# Swapping side chains on a minibinder against a cupin domain

A lysine sat on a strand of our target, with a glutamate and several hydrophobic side chains nearby. That patch belonged to a cupin type-2 domain-containing protein from Chloroflexota, and facing it was a helical minibinder of 89 residues.

Here was the target: MPIIKKTDILNDDSSGNIIKSLARGELGATNLTVSEITVPPGNAVNVHIHPGHEECMIILNGKFKSLMGDKTEMVESGDIIIAPDGVPHGLENISNNNATFIAIFPTIDVQREWV

And here was the starting binder: MSDLEKFKELFEKVYELLQKEMTKENLDKIIEYVKEMEKLNVPDELFELMLQIDGPLWLYKQSGKIAKKYVKALKERAERLKKEIEKAQ

The predicted pose of the binder on its target:
């Protein structure tokens, strides 16, 4: 059974956000992908959809402007977002501090189409 | 100038542009003004209505296109914000 130690998690900051891969197929998952994403001030996860599956997002720290479909609202630490299959969604950090969320996908084969 | 006064001035510019043809130039200007509005500390009811205008603009910014239903939504949501601003005067 794989145990992923916190000290072995590598950051990917090539997108301008800091992405930590917590669970995925390469790390021993069979039905889950889980990432921790830190979004610097003024940065965003751009609008996209997940064809064929949903996404659950748990806000850990800070605030985001959250788009779902064509509607936007503010979310903060402790809030949970479920983006249904095929629904456009995005998160923007409009604050002056880093903000962080956990992304959970019910598959190791995450599908993504940018809007 | 107070944040509320700045918010109202920026919204007047947004509202005026929404009366024109929704060209790329006009939509890009509206986006700029809404970005400035979201930095301001205003009553929640005004801020929430501004966010309802922001959604279709964000989709446009991503795709480079705006469907007719979203142009209609922008105009309708701007009318709601306009009415709410008038109540606060």
């Amino acid at each position: 059974m794989p145990i992923i130690k916190k000290t072995d998690i590598l950051n990917d900051d090539s997108s301008g956000n800091i992405i930590k891969s917590l669970a995925r197929g390469e790390l021993g998952a069979t039905n889950l992908t889980v990432s921790e994403i830190t979004v610097p001030p003024g940065n965003a996860v751009n609008v996209h959809i997940h064809p064929g599956h949903e996404e659950c997002m748990i806000i850990l720290n800070g605030k985001f402007k959250s788009l779902m479909g064509d509607k936007t609202e503010m979310v903060e630490s402790g809030d949970i977002i479920i983006a249904p299959d095929g629904v456009p969604h995005g998160l923007e950090n409009i604050s002056n501090n880093n903000a962080t969320f956990i992304a959970i996908f019910p598959t190791i084969d995450v599908q993504r189409e940018w809007v | 100038m107070s944040d509320l006064e700045k918010f109202k001035e920026l919204f007047e510019k947004v509202y005026e542009l929404l009366q024109k043809e929704m060209t790329k130039e006009n939509l890009d200007k509206i986006i700029e003004y809404v970005k400035e509005m979201e930095k301001l500390n205003v009553p929640d009811e005004l801020f929430e209505l501004m966010l309802q205008i922001d959604g279709p603009l964000w989709l446009y910014k991503q795709s480079g296109k705006i469907a007719k239903k979203y142009v209609k939504a922008l105009k309708e949501r701007a009318e709601r914000l306009k009415k709410e601003i008038e109540k606060a005067q």

Every structure and binding verdict here came from computation, with no experiment behind it.

The lysine was target K65. The binder's third helix lay across it, while the second helix brought up charged side chains and the fourth reached the target's D70 loop. Each mutant carried one swap and was compared with the current lead, initially the starting binder.

## I30M

The I30M mutant was predicted to bring no gain and no loss. This position on the binder's second helix made no lasting target contact with either isoleucine or methionine, so the lead stayed as it was.

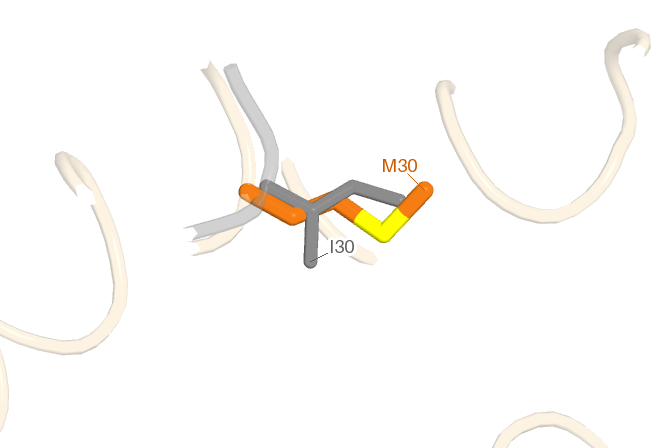
I30M, with no target residue near enough to draw; close-ups show the old side chain in gray, the new in orange and target residues in blue. Dashes in these pictures mark polar contacts in a single prediction; the text counts only contacts that most of the models share.

## W58I

With W58I, predicted affinity held steady. That may surprise you, because this third-helix tryptophan had spread over target V47, K65, L67, G90, L91 and E92, whereas isoleucine reached only L67. Binder D54 also eased off target K65, and binder Q62 lost its hydrogen bond to target V115. The contacts did not explain the tie, and tryptophan stayed.

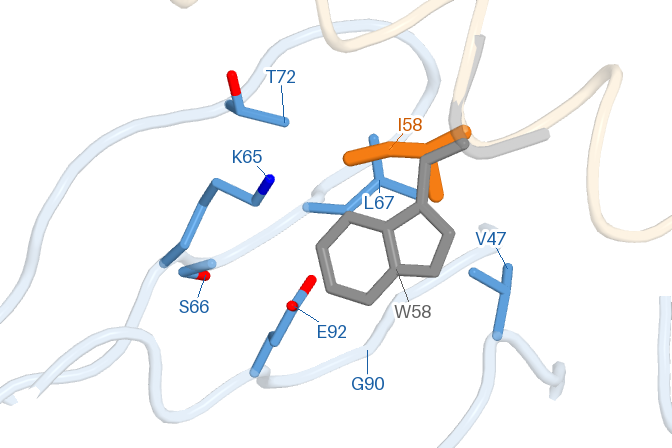
W58I with target V47, K65, L67, G90 and E92 among its surroundings.

## E38M

E38M left an equally good binder in the model. On the second helix, glutamate had formed a salt bridge with target K65 and touched I94, but also sat near the like-charged E92. Methionine simply rested against K65. Perhaps losing an attraction and a repulsion together evened out. The swap was not kept.

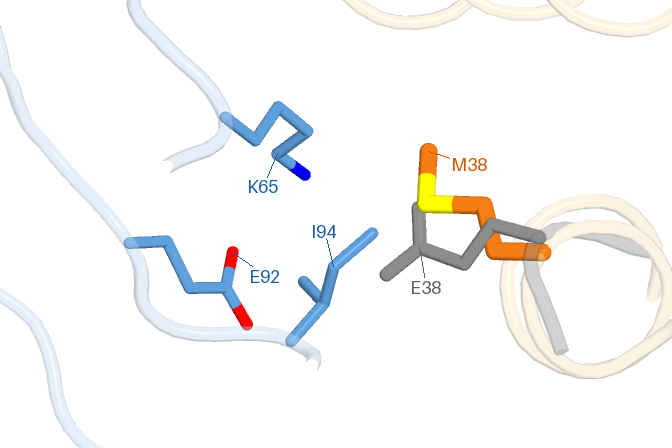
E38M beside target K65, E92 and I94.

## L51I

Set against the current lead, L51I showed superior predicted binding. Both side chains, on the third helix, lay against target K65, T72, E73 and M74. With isoleucine, however, the binder's backbone at positions 51 and 55 hydrogen-bonded to target T72, and binder R77 no longer sat near the like-charged K71. Branching closer to the backbone may have let the helix settle better against the strand. This became the current lead.

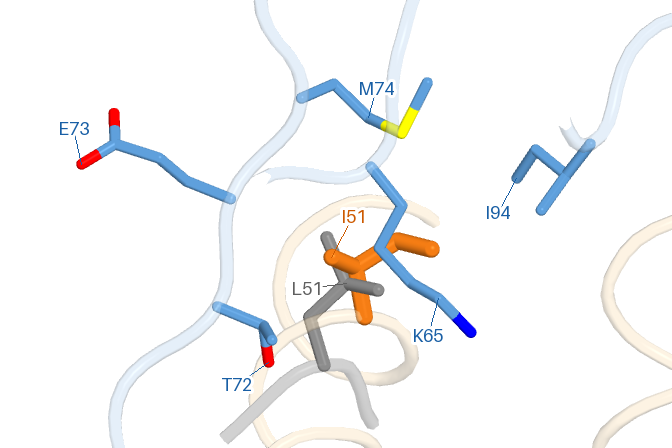
L51I with target K65, T72, E73, M74 and I94.

## Q62M

With Q62M, the binder appeared in the model to hold the target less tightly. In the lead, this third-helix glutamine touched target N46, V47 and V115 and hydrogen-bonded to the backbones of both valines. Methionine still touched N46 and V47, but it had no amide to make those bonds, which probably accounted for the loss.

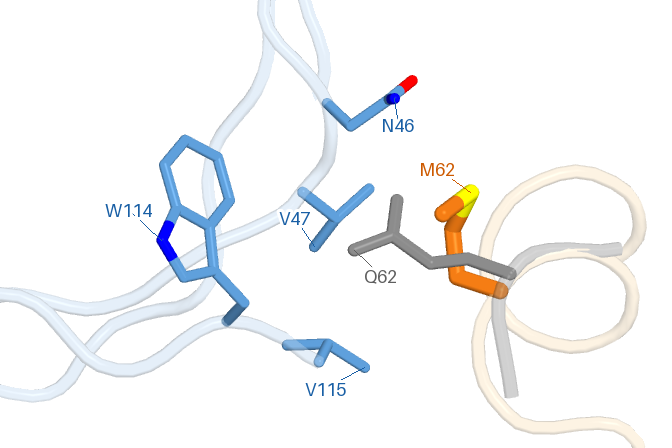
Q62M among target N46, V47, W114 and V115.

## D54S

What D54S did to predicted binding was strengthen it. The third-helix aspartate had formed a salt bridge with target K65. Serine kept touching that lysine and hydrogen-bonded to both it and target T72, although binder E38 now sat near the like-charged target E92. Burying a charge is costly, so a neutral polar group may have suited this spot better. The current lead now carried L51I+D54S.

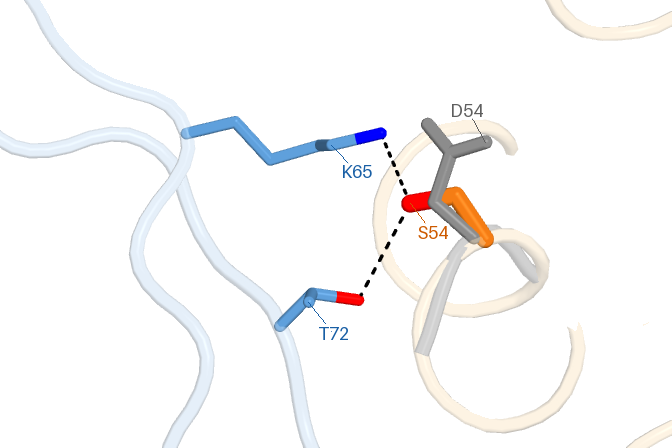
D54S beside target K65 and T72.

## Q62R

The Q62R mutant was one to drop, with weaker predicted binding. Arginine touched target N46, V47 and W114, and binder W58 gained contact with target T72, but glutamine's bonds to the target backbone disappeared. Arginine can donate hydrogen bonds, so polarity alone was apparently not enough; length and geometry probably mattered too.

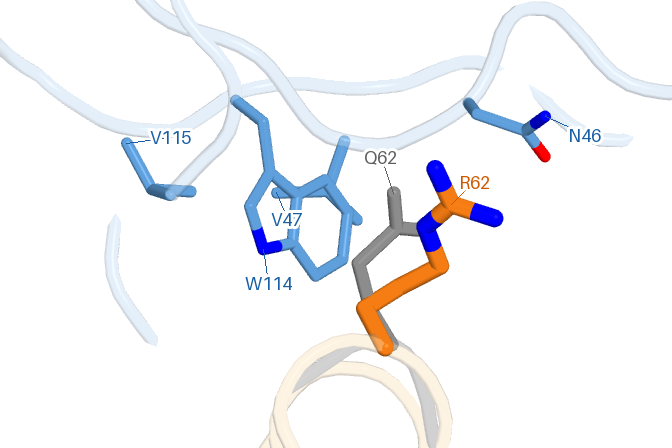
Q62R among target N46, V47, W114 and V115.

## E38Q

With E38Q, predicted affinity fell sharply. The model could not place this mutant reliably, so there were no new contacts to read. Glutamine could not preserve the salt bridge to target K65, but methionine had given that up harmlessly in the starting binder. The bridge might have mattered more once D54 was gone, though these mutants did not establish that.

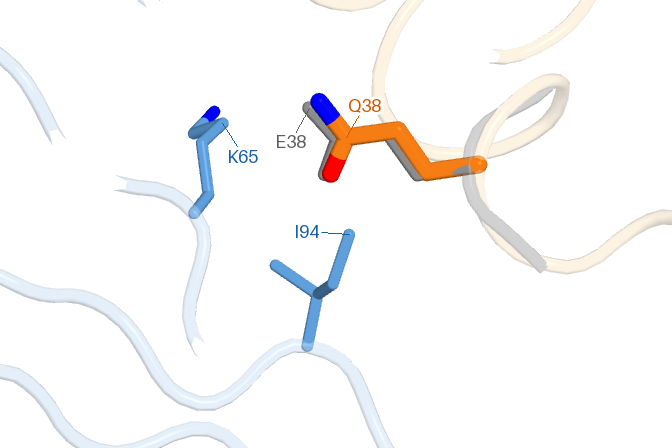
E38Q laid onto the earlier design's pose, with target K65 and I94.

## I51D

I51D left a far weaker binder in the prediction. Aspartate kept its contact and backbone hydrogen bond with target T72 but let go of K65, E73 and M74. Binder E38 and F47 lost target I94, and binder R77 moved against the like-charged K71. A short, charged side chain was presumably a poor cover for a patch that leucine and isoleucine had both filled.

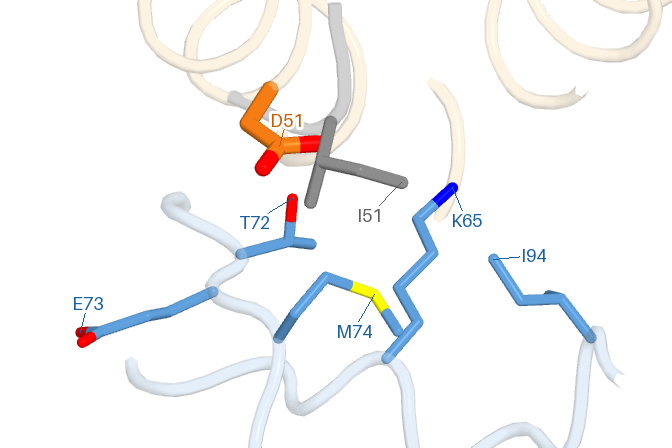
I51D with target K65, T72, E73, M74 and I94.

## K35R

Compared with the current lead, K35R was indistinguishable in predicted binding. Either side chain on the second helix formed a salt bridge with target E92 while sitting near the like-charged K65. The two positive residues seemed interchangeable, and lysine stayed.

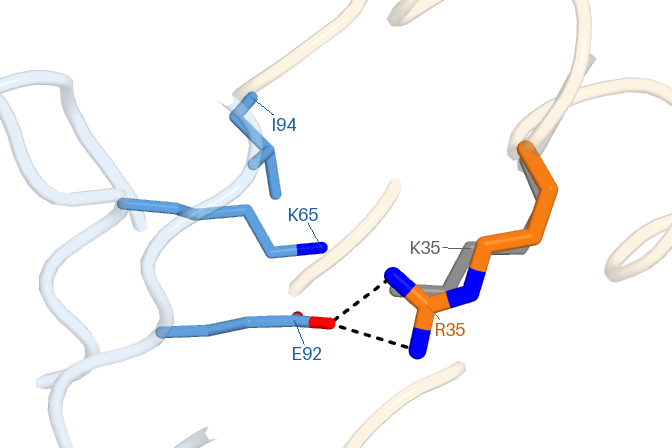
K35R near target K65, E92 and I94.

## F47E

With F47E, the modelled binder appeared to bind less tightly. This third-helix phenylalanine had leaned on target M74 and I94, whereas glutamate only grazed M74. Those hydrophobic side chains likely preferred a nonpolar ring to a carboxylate.

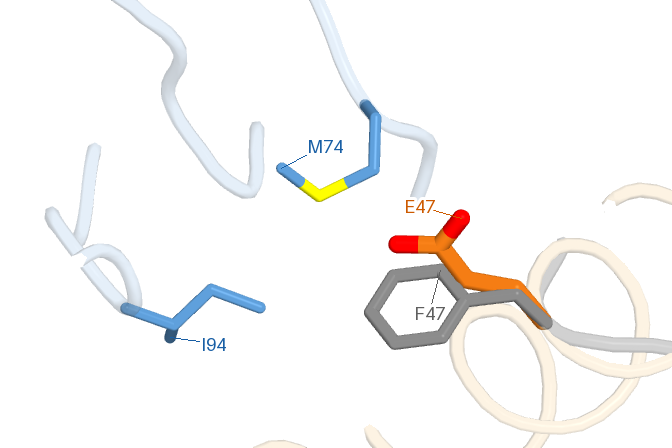
F47E beside target M74 and I94.

## S54Q

What S54Q did to predicted binding was leave it about as it was. Glutamine kept the contact and hydrogen bond with target K65 but lost the bond to T72. Meanwhile binder W58 picked up target T72, and binder F47 lost target I94. Serine stayed, but the tie suggested that a neutral partner for K65 mattered more than small size or the extra bond.

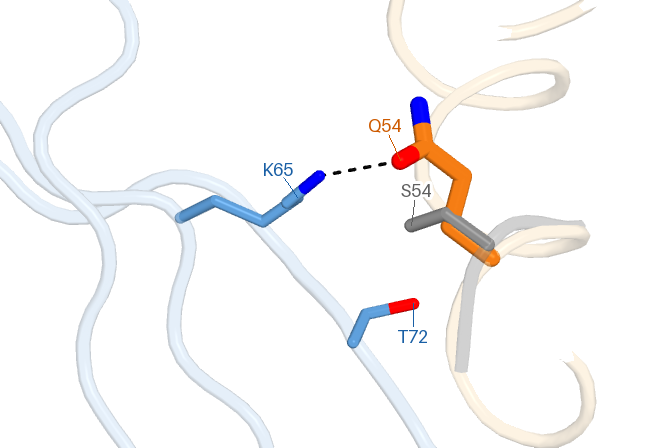
S54Q beside target K65 and T72.

## I31F

The I31F mutant offered neither gain nor loss in predicted binding. Neither isoleucine nor the larger ring engaged the target steadily from this second-helix position, and the lead was unchanged.

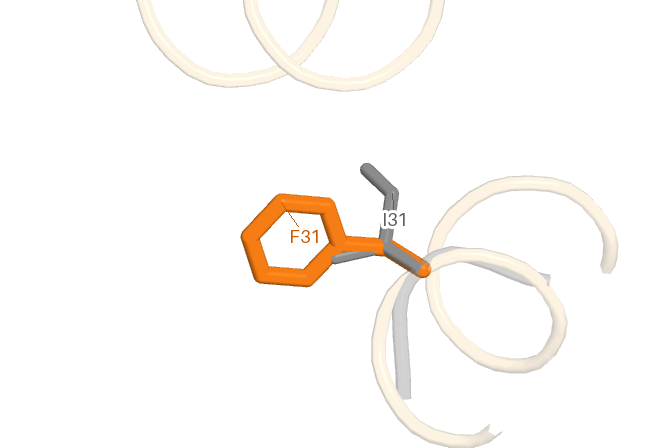
I31F, with no target residue close enough to be shown.

## Q62L

With Q62L, predicted affinity dropped steeply. Leucine touched only target V47, giving up N46, V115 and the hydrogen bonds to the backbone. Like methionine and arginine, it failed to reproduce those bonds, and its narrower contact may have deepened the loss.

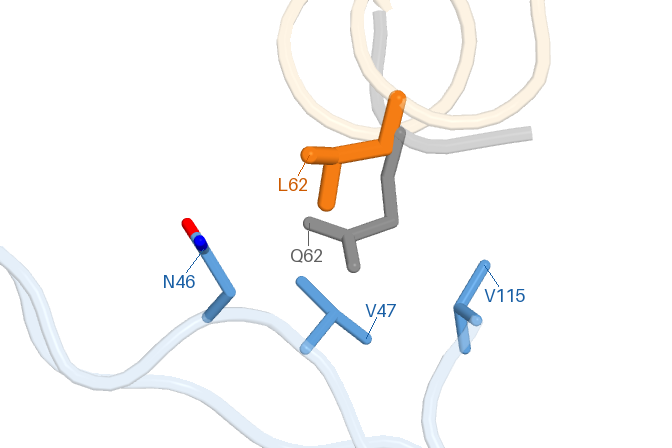
Q62L with target N46, V47 and V115.

## E48M

E48M left a much weaker binder, by prediction. The third-helix glutamate had rested against target M74, while methionine found no lasting contact. Farther off, binder K35 moved away from target K65 and lost its salt bridge with E92. This hinted at a shift in the binder's seating, though the contacts did not reveal why it happened.

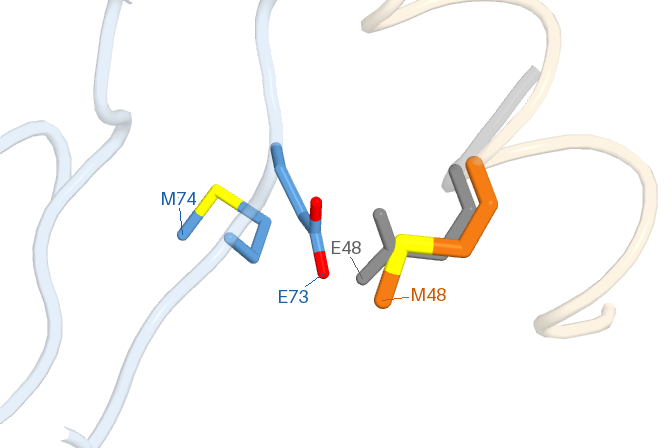
E48M near target E73 and M74.

## P56I

Set against the current lead, P56I showed inferior predicted binding. Proline had only brushed target D70, and isoleucine made no steady contact. Yet binder I51 lost its backbone bond to target T72, and binder S54 no longer nestled against target K65. Proline tends to bend a helix, so it may have shaped the third helix to fit.

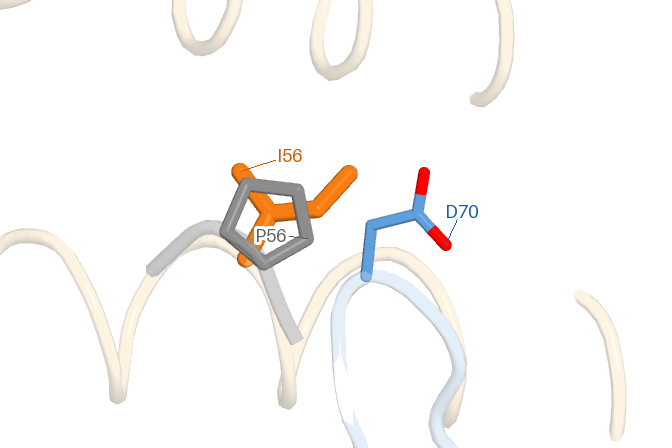
P56I near target D70.

## The design we ended with

The best design overall was L51I+D54S, predicted to bind far better than the starting binder, with a confidently modelled interface.

Its sequence was: MSDLEKFKELFEKVYELLQKEMTKENLDKIIEYVKEMEKLNVPDELFELMIQISGPLWLYKQSGKIAKKYVKALKERAERLKKEIEKAQ

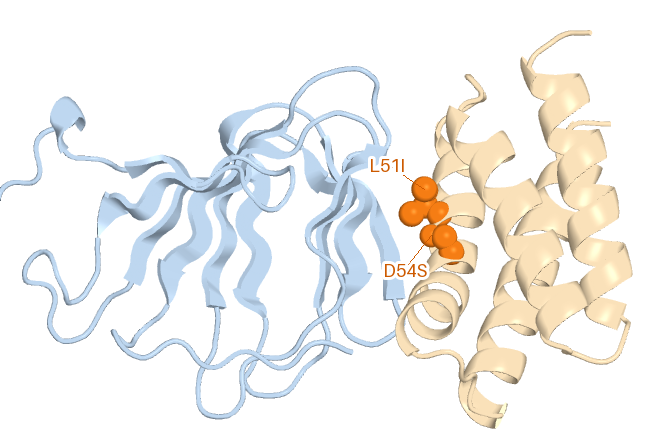
The final complex, with the target in pale blue, the binder in pale orange and the side chains changed from the start as orange spheres.

So what did this target want? The predictions favored a third helix seated closely against target K65 and the T72 to M74 strand. On the binder, that meant isoleucine at 51, a hydrophobic ring at 47, and a neutral hydrogen-bonding residue, serine or glutamine, at 54. Glutamine at 62, bonded to the target's backbone, beat every replacement tried. E48 and P56 were worth keeping despite their modest direct contact.

Binder K35 and E38 supplied salt bridges to target E92 and K65, and arginine served equally at 35. W58 covered a broad patch, although isoleucine matched it in the starting binder. Binder L59, Y70 and R77 met the target's D70 loop but went untested, and the swaps at 30 and 31 made no difference.

Above all, the predictions argued against acidic side chains at binder positions 47 and 51, glutamine at 38, and any swap that broke the hydrogen bonds from position 62.